Editing a helical minibinder against a ChrR cupin-like protein

The target, a bacterial ChrR Cupin-like domain-containing protein: MASTRVDYDSMDWTSAVPFYGPAAVQAGRELVQLKILSDRRAEGGGIAWLVKFDPPSGKLIKIVATALSDEHVFNLQGGRATKSGQPAHGSGGYSLNPKGQPHSAMIATETTALVIYTGEPDEVHSMELVEIAPAH

The starting design, a minibinder of 66 residues: QNFEGMSREELKEELRRVRKSYERLKRYVERIRRNGLAEDEENRNIIEVYKRTKKKYRELKKEVGQ

Co-folded model of the target and the binder:
Amino acid sequence: MASTRVDYDSMDWTSAVPFYGPAAVQAGRELVQLKILSDRRAEGGGIAWLVKFDPPSGKLIKIVATALSDEHVFNLQGGRATKSGQPAHGSGGYSLNPKGQPHSAMIATETTALVIYTGEPDEVHSMELVEIAPAH
Amino acid sequence: QNFEGMSREELKEELRRVRKSYERLKRYVERIRRNGLAEDEENRNIIEVYKRTKKKYRELKKEVGQ
Repeated sequence: MASTRVDYDSMDWTSAVPFYGPAAVQAGRELVQLKILSDRRAEGGGIAWLVKFDPPSGKLIKIVATALSDEHVFNLQGGRATKSGQPAHGSGGYSLNPKGQPHSAMIATETTALVIYTGEPDEVHSMELVEIAPAH
Repeated sequence: QNFEGMSREELKEELRRVRKSYERLKRYVERIRRNGLAEDEENRNIIEVYKRTKKKYRELKKEVGQ
């Protein structure tokens, strides 16, 4: 066991397919990428990463997942959106998805977050591109 | 079709995965319906995926013969 120290600004973004599945790449576009900061799951701990979502212009990334451990989300840039592409209520801050909690997010603009899982990351039920709906 | 080109072992593994997803989503959807929370936008997204997952689960059960 040793302390982990990383300069995440100098890390490259890597494929999220191992965690989000094949839907992380659609039509040659990386919809989601990761910088894995630490992974202690083999020792009974959790995993921490930076995530970047990159929706194409005019589209939303729509995700439905269940937290398999407590999921702490610290939004760094962008945030969750409504179906019309506007910032959702409470977007851009901190979220907690407790273990066992199904949840959904829509992403309309490039979004980055620090995510800390106390164990396994989410079971992803669906990740798809949808059209932005007209505003009210 | 979602199942084209899958071996029997791949179908069984997909069935196990989809069954787990279905049961998790079902438990939650039953709770939100019971508590009158089904109209929330986030919950509507979850219900939509639950319905698709339920259909896929039933189709996979037929394909595997379970």

The site lies mostly on target strands, including Lys62, Val64, Thr66, Gln101 to Ser104, Met106, Glu123, His125, Ser126 and Glu128, with Leu68, Thr82 and Lys83 in loops. The binder's first helix faces Thr66, Pro102, Glu123 and His125, while its second runs past Met106, Ser104, Lys62, Val64 and Glu128. All structures and outcomes here are computed, and none is measured.

Each candidate is made from the current lead, the best design so far, and compared with it. Below, residues numbered under 60 are the binder's and the rest are the target's.

The first candidate carries Glu42Gln and Ile46Tyr, and it comes out far behind in the prediction. In the lead, these second-helix residues sit side by side: Glu42 hydrogen-bonds to the backbone of target Ser104, and Ile46 rests against Val64, Pro102 and His103. The candidate cannot be placed reliably on the target. Lost charge or an oversized ring could be responsible.

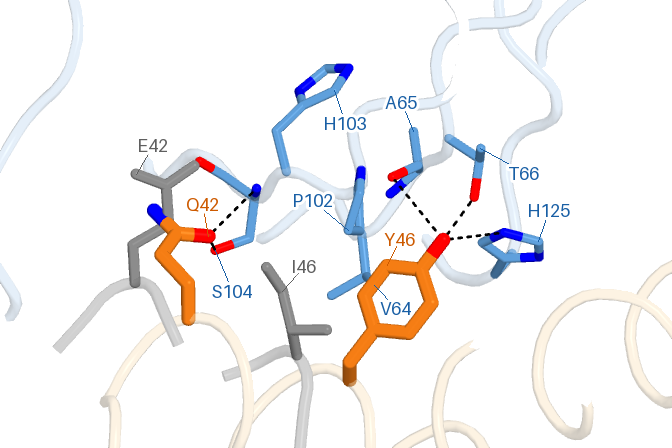
Ile46Tyr and Glu42Gln near target Val64, Pro102, His103 and Ser104, with old side chains gray, new ones orange and target residues blue. In every panel, a dashed line is a polar contact in that particular model; the discussion ignores those that don't recur across predictions.

With Glu42Thr and Asn45Leu, predicted affinity decreases sharply. Asn45 normally lies against target Lys62 and hydrogen-bonds to Ser104. Leucine's side chain cannot make that bond, and threonine has less reach than glutamate, so both links to Ser104 may suffer. The binding position is again uncertain.

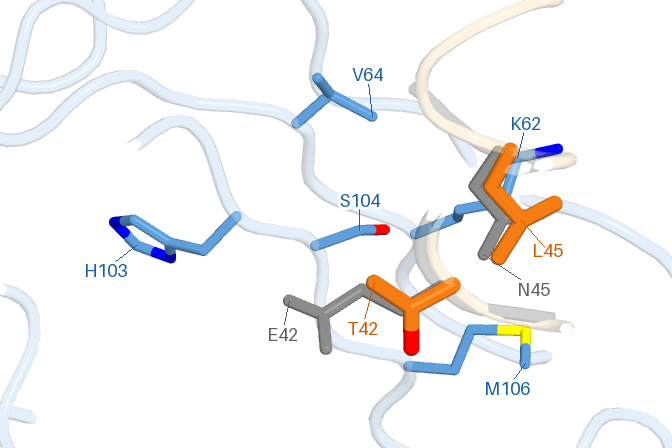
Asn45Leu and Glu42Thr, laid onto the earlier design's pose, near target Lys62, Val64 and Ser104.

Ser21Ala, in the first helix, scores above the starting design and becomes the current lead. Serine hydrogen-bonds to target Glu123 and His125, whereas alanine only grazes them, and Glu41 gains a contact with Thr82. Hydrogen bonds need not be a net benefit, since polar groups must shed water to form them. Alanine may avoid that cost while also steadying the helix.

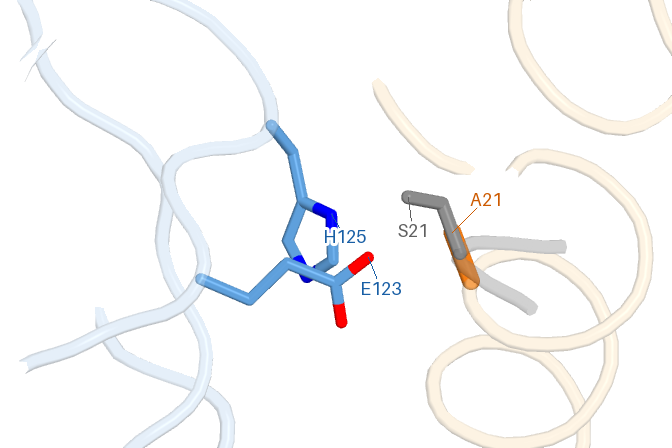
Ser21Ala beside target Glu123 and His125.

Val49Tyr with Arg52Leu scores far below the lead. In the second helix, tyrosine keeps valine's contacts with target Val64 and Ser126 and adds His125, which Leu25 loses. Leucine gives up Arg52's hydrogen bond to Ser126 and its salt bridge with Glu128. New contacts appear at Gln101 and His103, but apparently cannot offset the missing charge pair, crowding by the ring, or both.

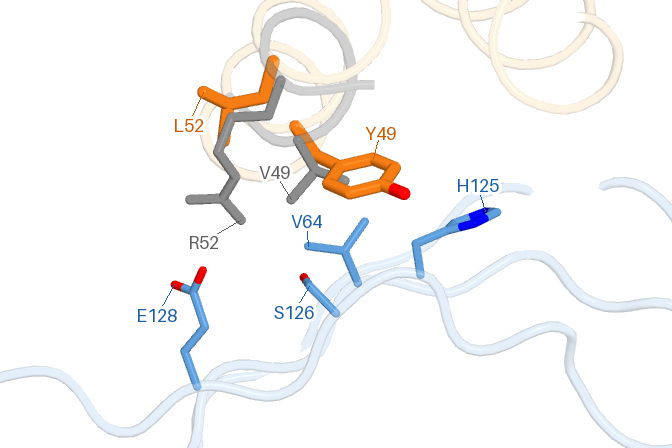
Val49Tyr and Arg52Leu with target Val64, His125, Ser126 and Glu128.

Glu42Lys alone brings a large decrease in predicted affinity. The hydrogen bond to the target's Ser104 backbone disappears, and lysine hardly reaches that residue, although Ile46 now touches it. A carboxylate can accept a bond from a backbone NH and a lysine amine cannot, which may explain the loss along with the reversed charge.

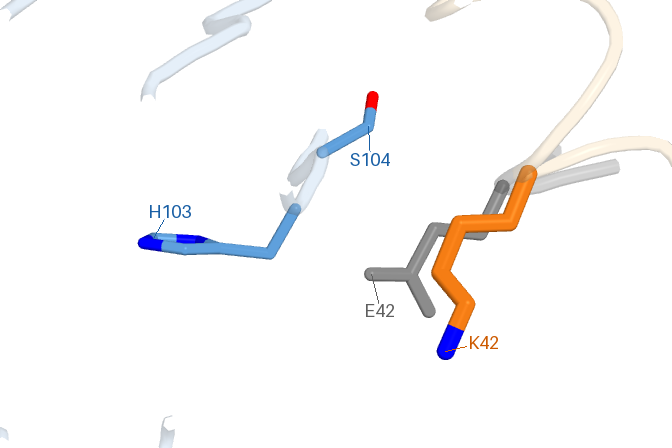
Glu42Lys beside target His103 and Ser104.

Glu41Gln leaves the prediction about level, so the lead stays. Glu41, on the second helix, touches target Thr82, Lys83 and Met106 and hydrogen-bonds to the Lys83 backbone. Glutamine keeps only Met106. The loop contacts, and the charge at this position, therefore seem to contribute little.

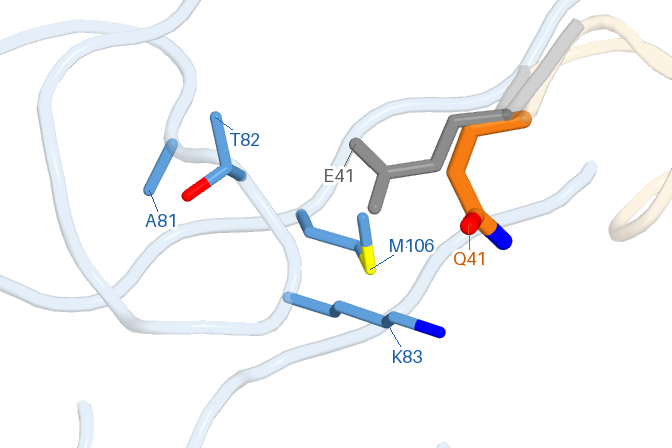
Glu41Gln near target Thr82, Lys83 and Met106.

The pair Ala21Ile and Tyr28His comes out far behind in the prediction. Isoleucine makes fuller contact with target Glu123 and His125, and histidine lies against Pro102 as tyrosine does, but Leu25 loses His125. A branched side chain at 21 may disturb the first helix's fit, or the smaller, more polar ring may cover the proline less well.

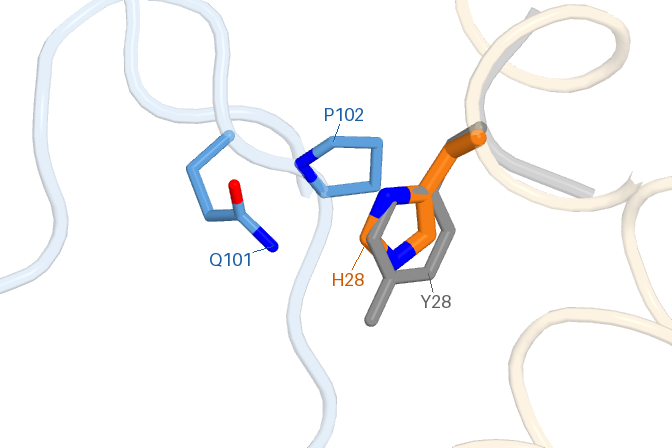
Tyr28His beside target Gln101 and Pro102.

Arg17Asp together with Ile46Thr scores far below the lead. First-helix Arg17 only brushes target Glu123, while Ile46 sits against Pro102 and His103. No dependable arrangement emerges for this candidate. Aspartate could repel Glu123, and threonine offers less nonpolar surface than isoleucine, but the two effects cannot be separated.

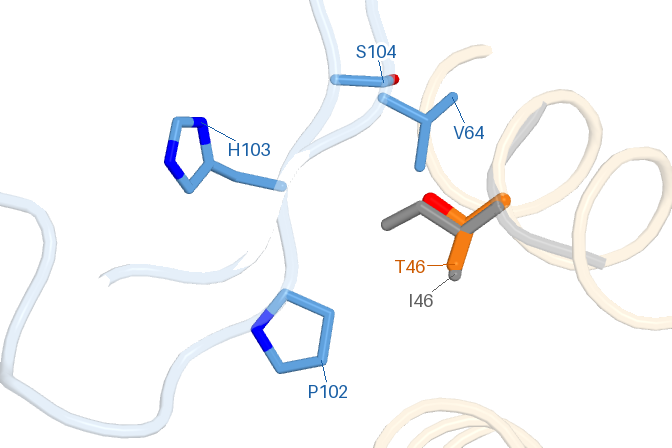
Ile46Thr near target Val64, Pro102, His103 and Ser104.

Predicted affinity decreases with Ala21Ser and Arg24His. Serine regains its hydrogen bonds to target Glu123 and His125. One turn along, histidine replaces arginine's salt bridge to Glu123 with a hydrogen bond and touches Thr66. The loss agrees with the earlier preference for alanine at 21, so histidine's own effect is unclear.

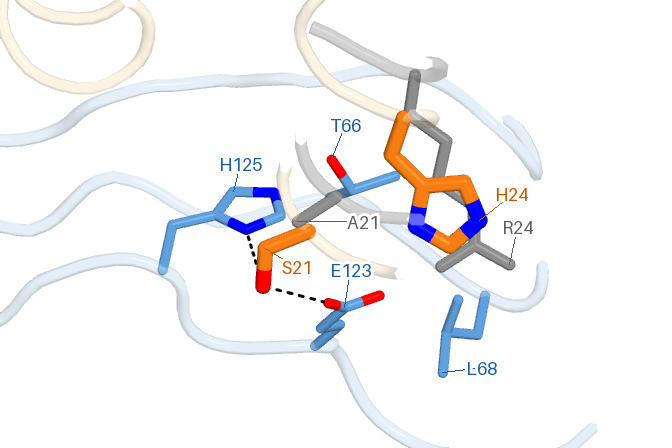
Arg24His and Ala21Ser with target Thr66, Leu68, Glu123 and His125.

Leu25Arg combined with Glu41Asp falls far behind in the prediction. In the lead, Leu25 of the first helix nestles against target Pro102 and His125, and Glu41 reaches Met106 and the Lys83 loop. The candidate's placement is unresolved. Since position 41 tolerates glutamine, burying a charge at 25 is the likelier cause, though the shorter aspartate could also matter.

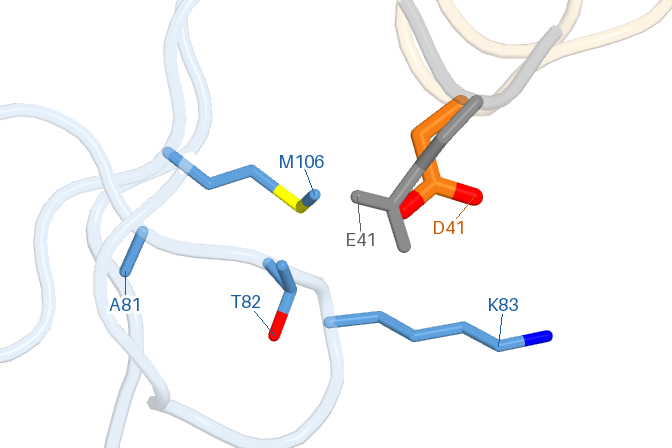
Glu41Asp near target Thr82, Lys83 and Met106.

Arg24Tyr with Ile32Val comes out ahead in the prediction, and both edits pass into the current lead. Tyrosine gives up the salt bridge with target Glu123 and spreads over Thr66, Leu68 and Gly100. Arg17 takes over that bridge, and Tyr28 gains contact with Gln101. Position 32 has no lasting target contact in either form, so covering the partly nonpolar patch at 24 is the more plausible benefit, though it is not isolated.

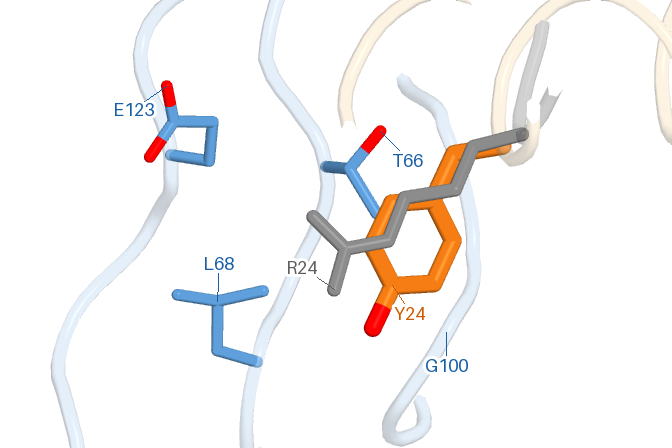
Arg24Tyr with target Thr66, Leu68, Gly100 and Glu123.

With Ser7Thr and Tyr24Leu, predicted affinity increases, and this candidate takes over as the current lead. Leucine keeps target Thr66 and Leu68 and trades Gly100 for Glu123 and His125. Lys20 now bridges to Glu123 in place of Arg17. Position 7 lies in a loop with no persistent target contact, which suggests, without proving, that a compact hydrophobic side chain fits better at 24 than a ring.

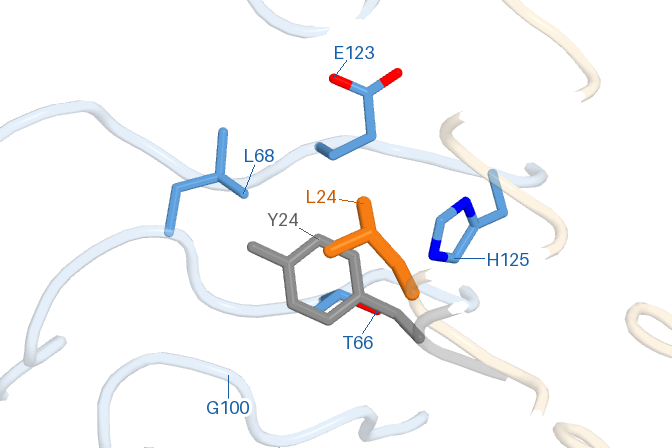
Tyr24Leu with target Thr66, Leu68, Gly100, Glu123 and His125.

Tyr28Asp scores below the lead. Both side chains touch target Pro102, so the contacts alone do not explain the difference. Aromatic rings stack well against proline, and a small, charged aspartate is probably a poor substitute.

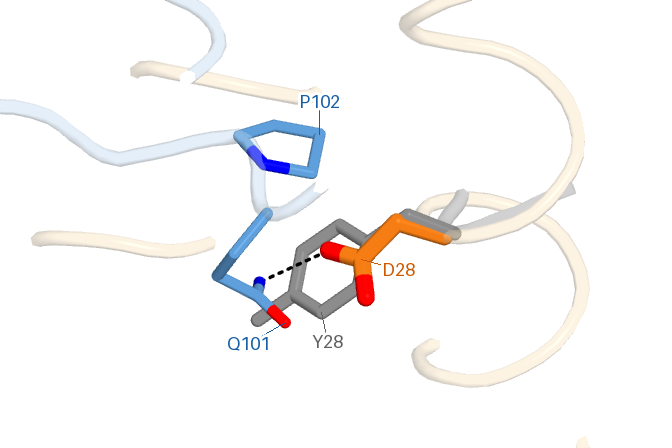
Tyr28Asp beside target Gln101 and Pro102.

Leu24Pro and Tyr28Leu together cause a steep decrease in predicted affinity. Of Leu24's partners, proline keeps only target Thr66, and the bridge from Lys20 to Glu123 is lost. Leu28 still meets Pro102, while Val49 shifts from Ser126 to His125. Proline probably distorts the first helix, although losing the aromatic ring at 28 may add to the cost.

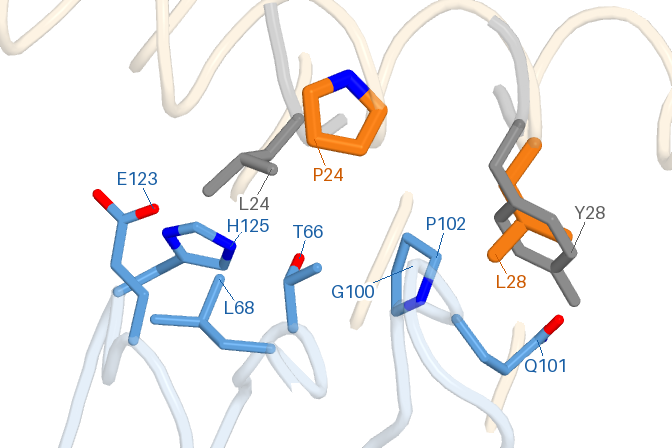
Leu24Pro and Tyr28Leu near target Thr66, Leu68, Pro102, Glu123 and His125.

A candidate with Lys20Arg and Glu42Asp comes out behind in the prediction. Arginine preserves the salt bridge with target Glu123, though Leu24 slips off Leu68. Aspartate still touches Ser104 and gains a salt bridge with Arg80, but loses the backbone hydrogen bond. Being one carbon shorter, it may lack the reach.

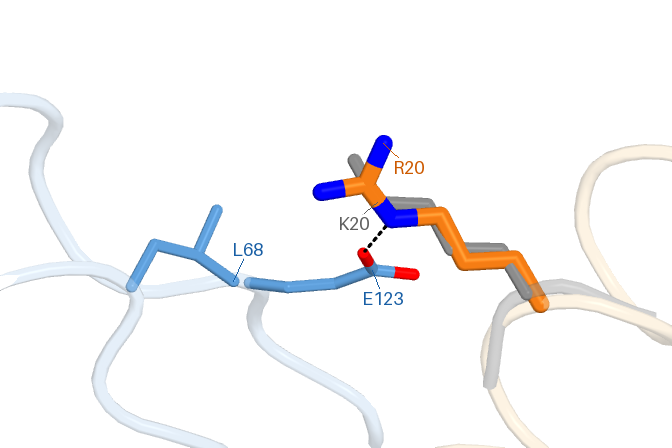
Lys20Arg near target Leu68 and Glu123.

Arg8Met with Glu42Asp also scores below the lead. Position 8, early in the first helix, has no regular target contact with either side chain. Asp42 again touches target Ser104 without bonding to its backbone. The shared edit suggests that length matters at 42 even when the charge is kept.

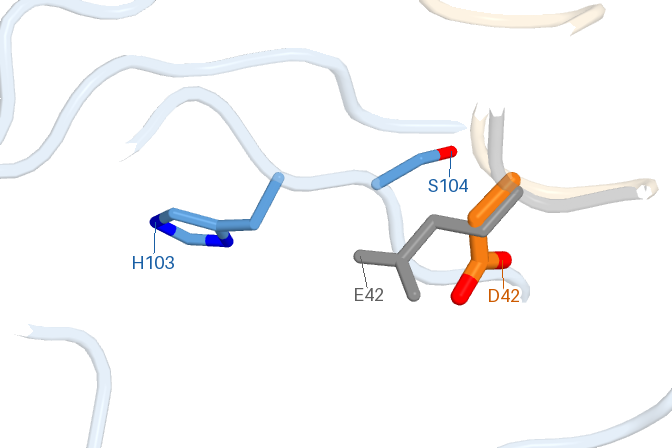
Glu42Asp beside target His103 and Ser104.

For Lys20Arg plus Leu24Trp, predicted affinity decreases. The bridge to target Glu123 survives, but tryptophan touches only Thr66, giving up Leu68, Glu123 and His125. Arg31 gains a hydrogen bond to Gln101 and Ile46 reaches Ser104, without rescuing the result. The double ring may be too bulky to settle where leucine sits.

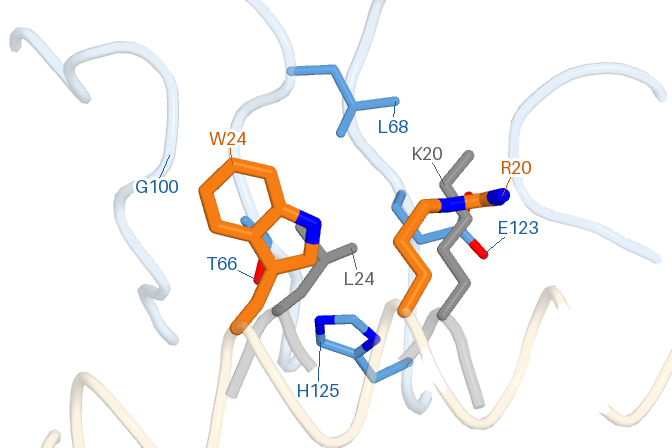
Leu24Trp and Lys20Arg with target Thr66, Leu68, Glu123 and His125.

Lys20Arg by itself scores about even with the lead and is not kept. Arginine lies less closely against target Glu123 but holds the salt bridge, so either positive side chain seems to serve. This points to Glu42Asp and Leu24Trp as the costly edits in the earlier pairings.

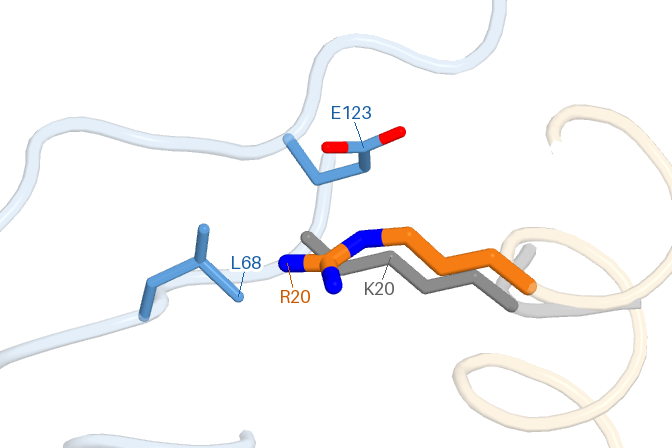
Lys20Arg with target Leu68 and Glu123.

Lys20Arg with Leu24Asn comes out behind in the prediction. Arg20 again bridges to target Glu123, while asparagine only skims Thr66 and Pro102. Since Lys20Arg alone changes little, the loss likely comes from position 24. Asparagine is close to leucine in size, so hydrophobic character appears to matter as well as fit.

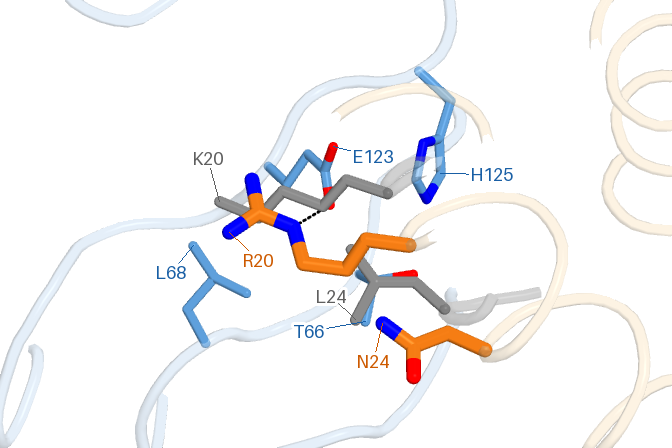
Leu24Asn and Lys20Arg with target Thr66, Leu68, Glu123 and His125.

The best design overall carries Ser7Thr, Ser21Ala, Arg24Leu and Ile32Val relative to the start. It scores far above the starting design, and its interface is predicted with confidence.

Its sequence is: QNFEGMTREELKEELRRVRKAYELLKRYVERVRRNGLAEDEENRNIIEVYKRTKKKYRELKKEVGQ

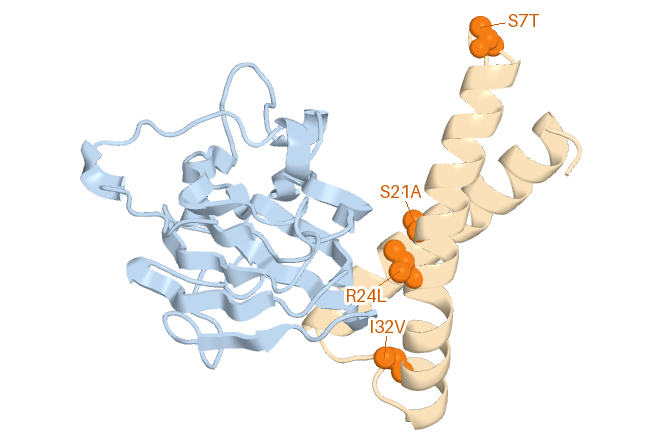
The final complex, with the target pale blue, the binder pale orange and the side chains that differ from the start as orange spheres.

On the binder's first helix, the predictions favor a largely nonpolar face: small alanine at 21, leucine at 24 against target Thr66, Leu68, Glu123 and His125, leucine at 25, and tyrosine at 28 over Pro102. Lysine or arginine at 20 supplies a partner for Glu123.

On the second helix they favor the original residues, above all glutamate at 42, which reaches the Ser104 backbone. Asn45 bonds to Ser104, Ile46 and Val49 cover Val64, and Arg52 pairs with Glu128, though these are edited only in pairs. Glu48 bridges to Lys62 but is untested, and position 41 accepts glutamine. The predictions argue against serine at 21, tryptophan, asparagine or proline at 24, aspartate at 28, and a shortened or positive side chain at 42.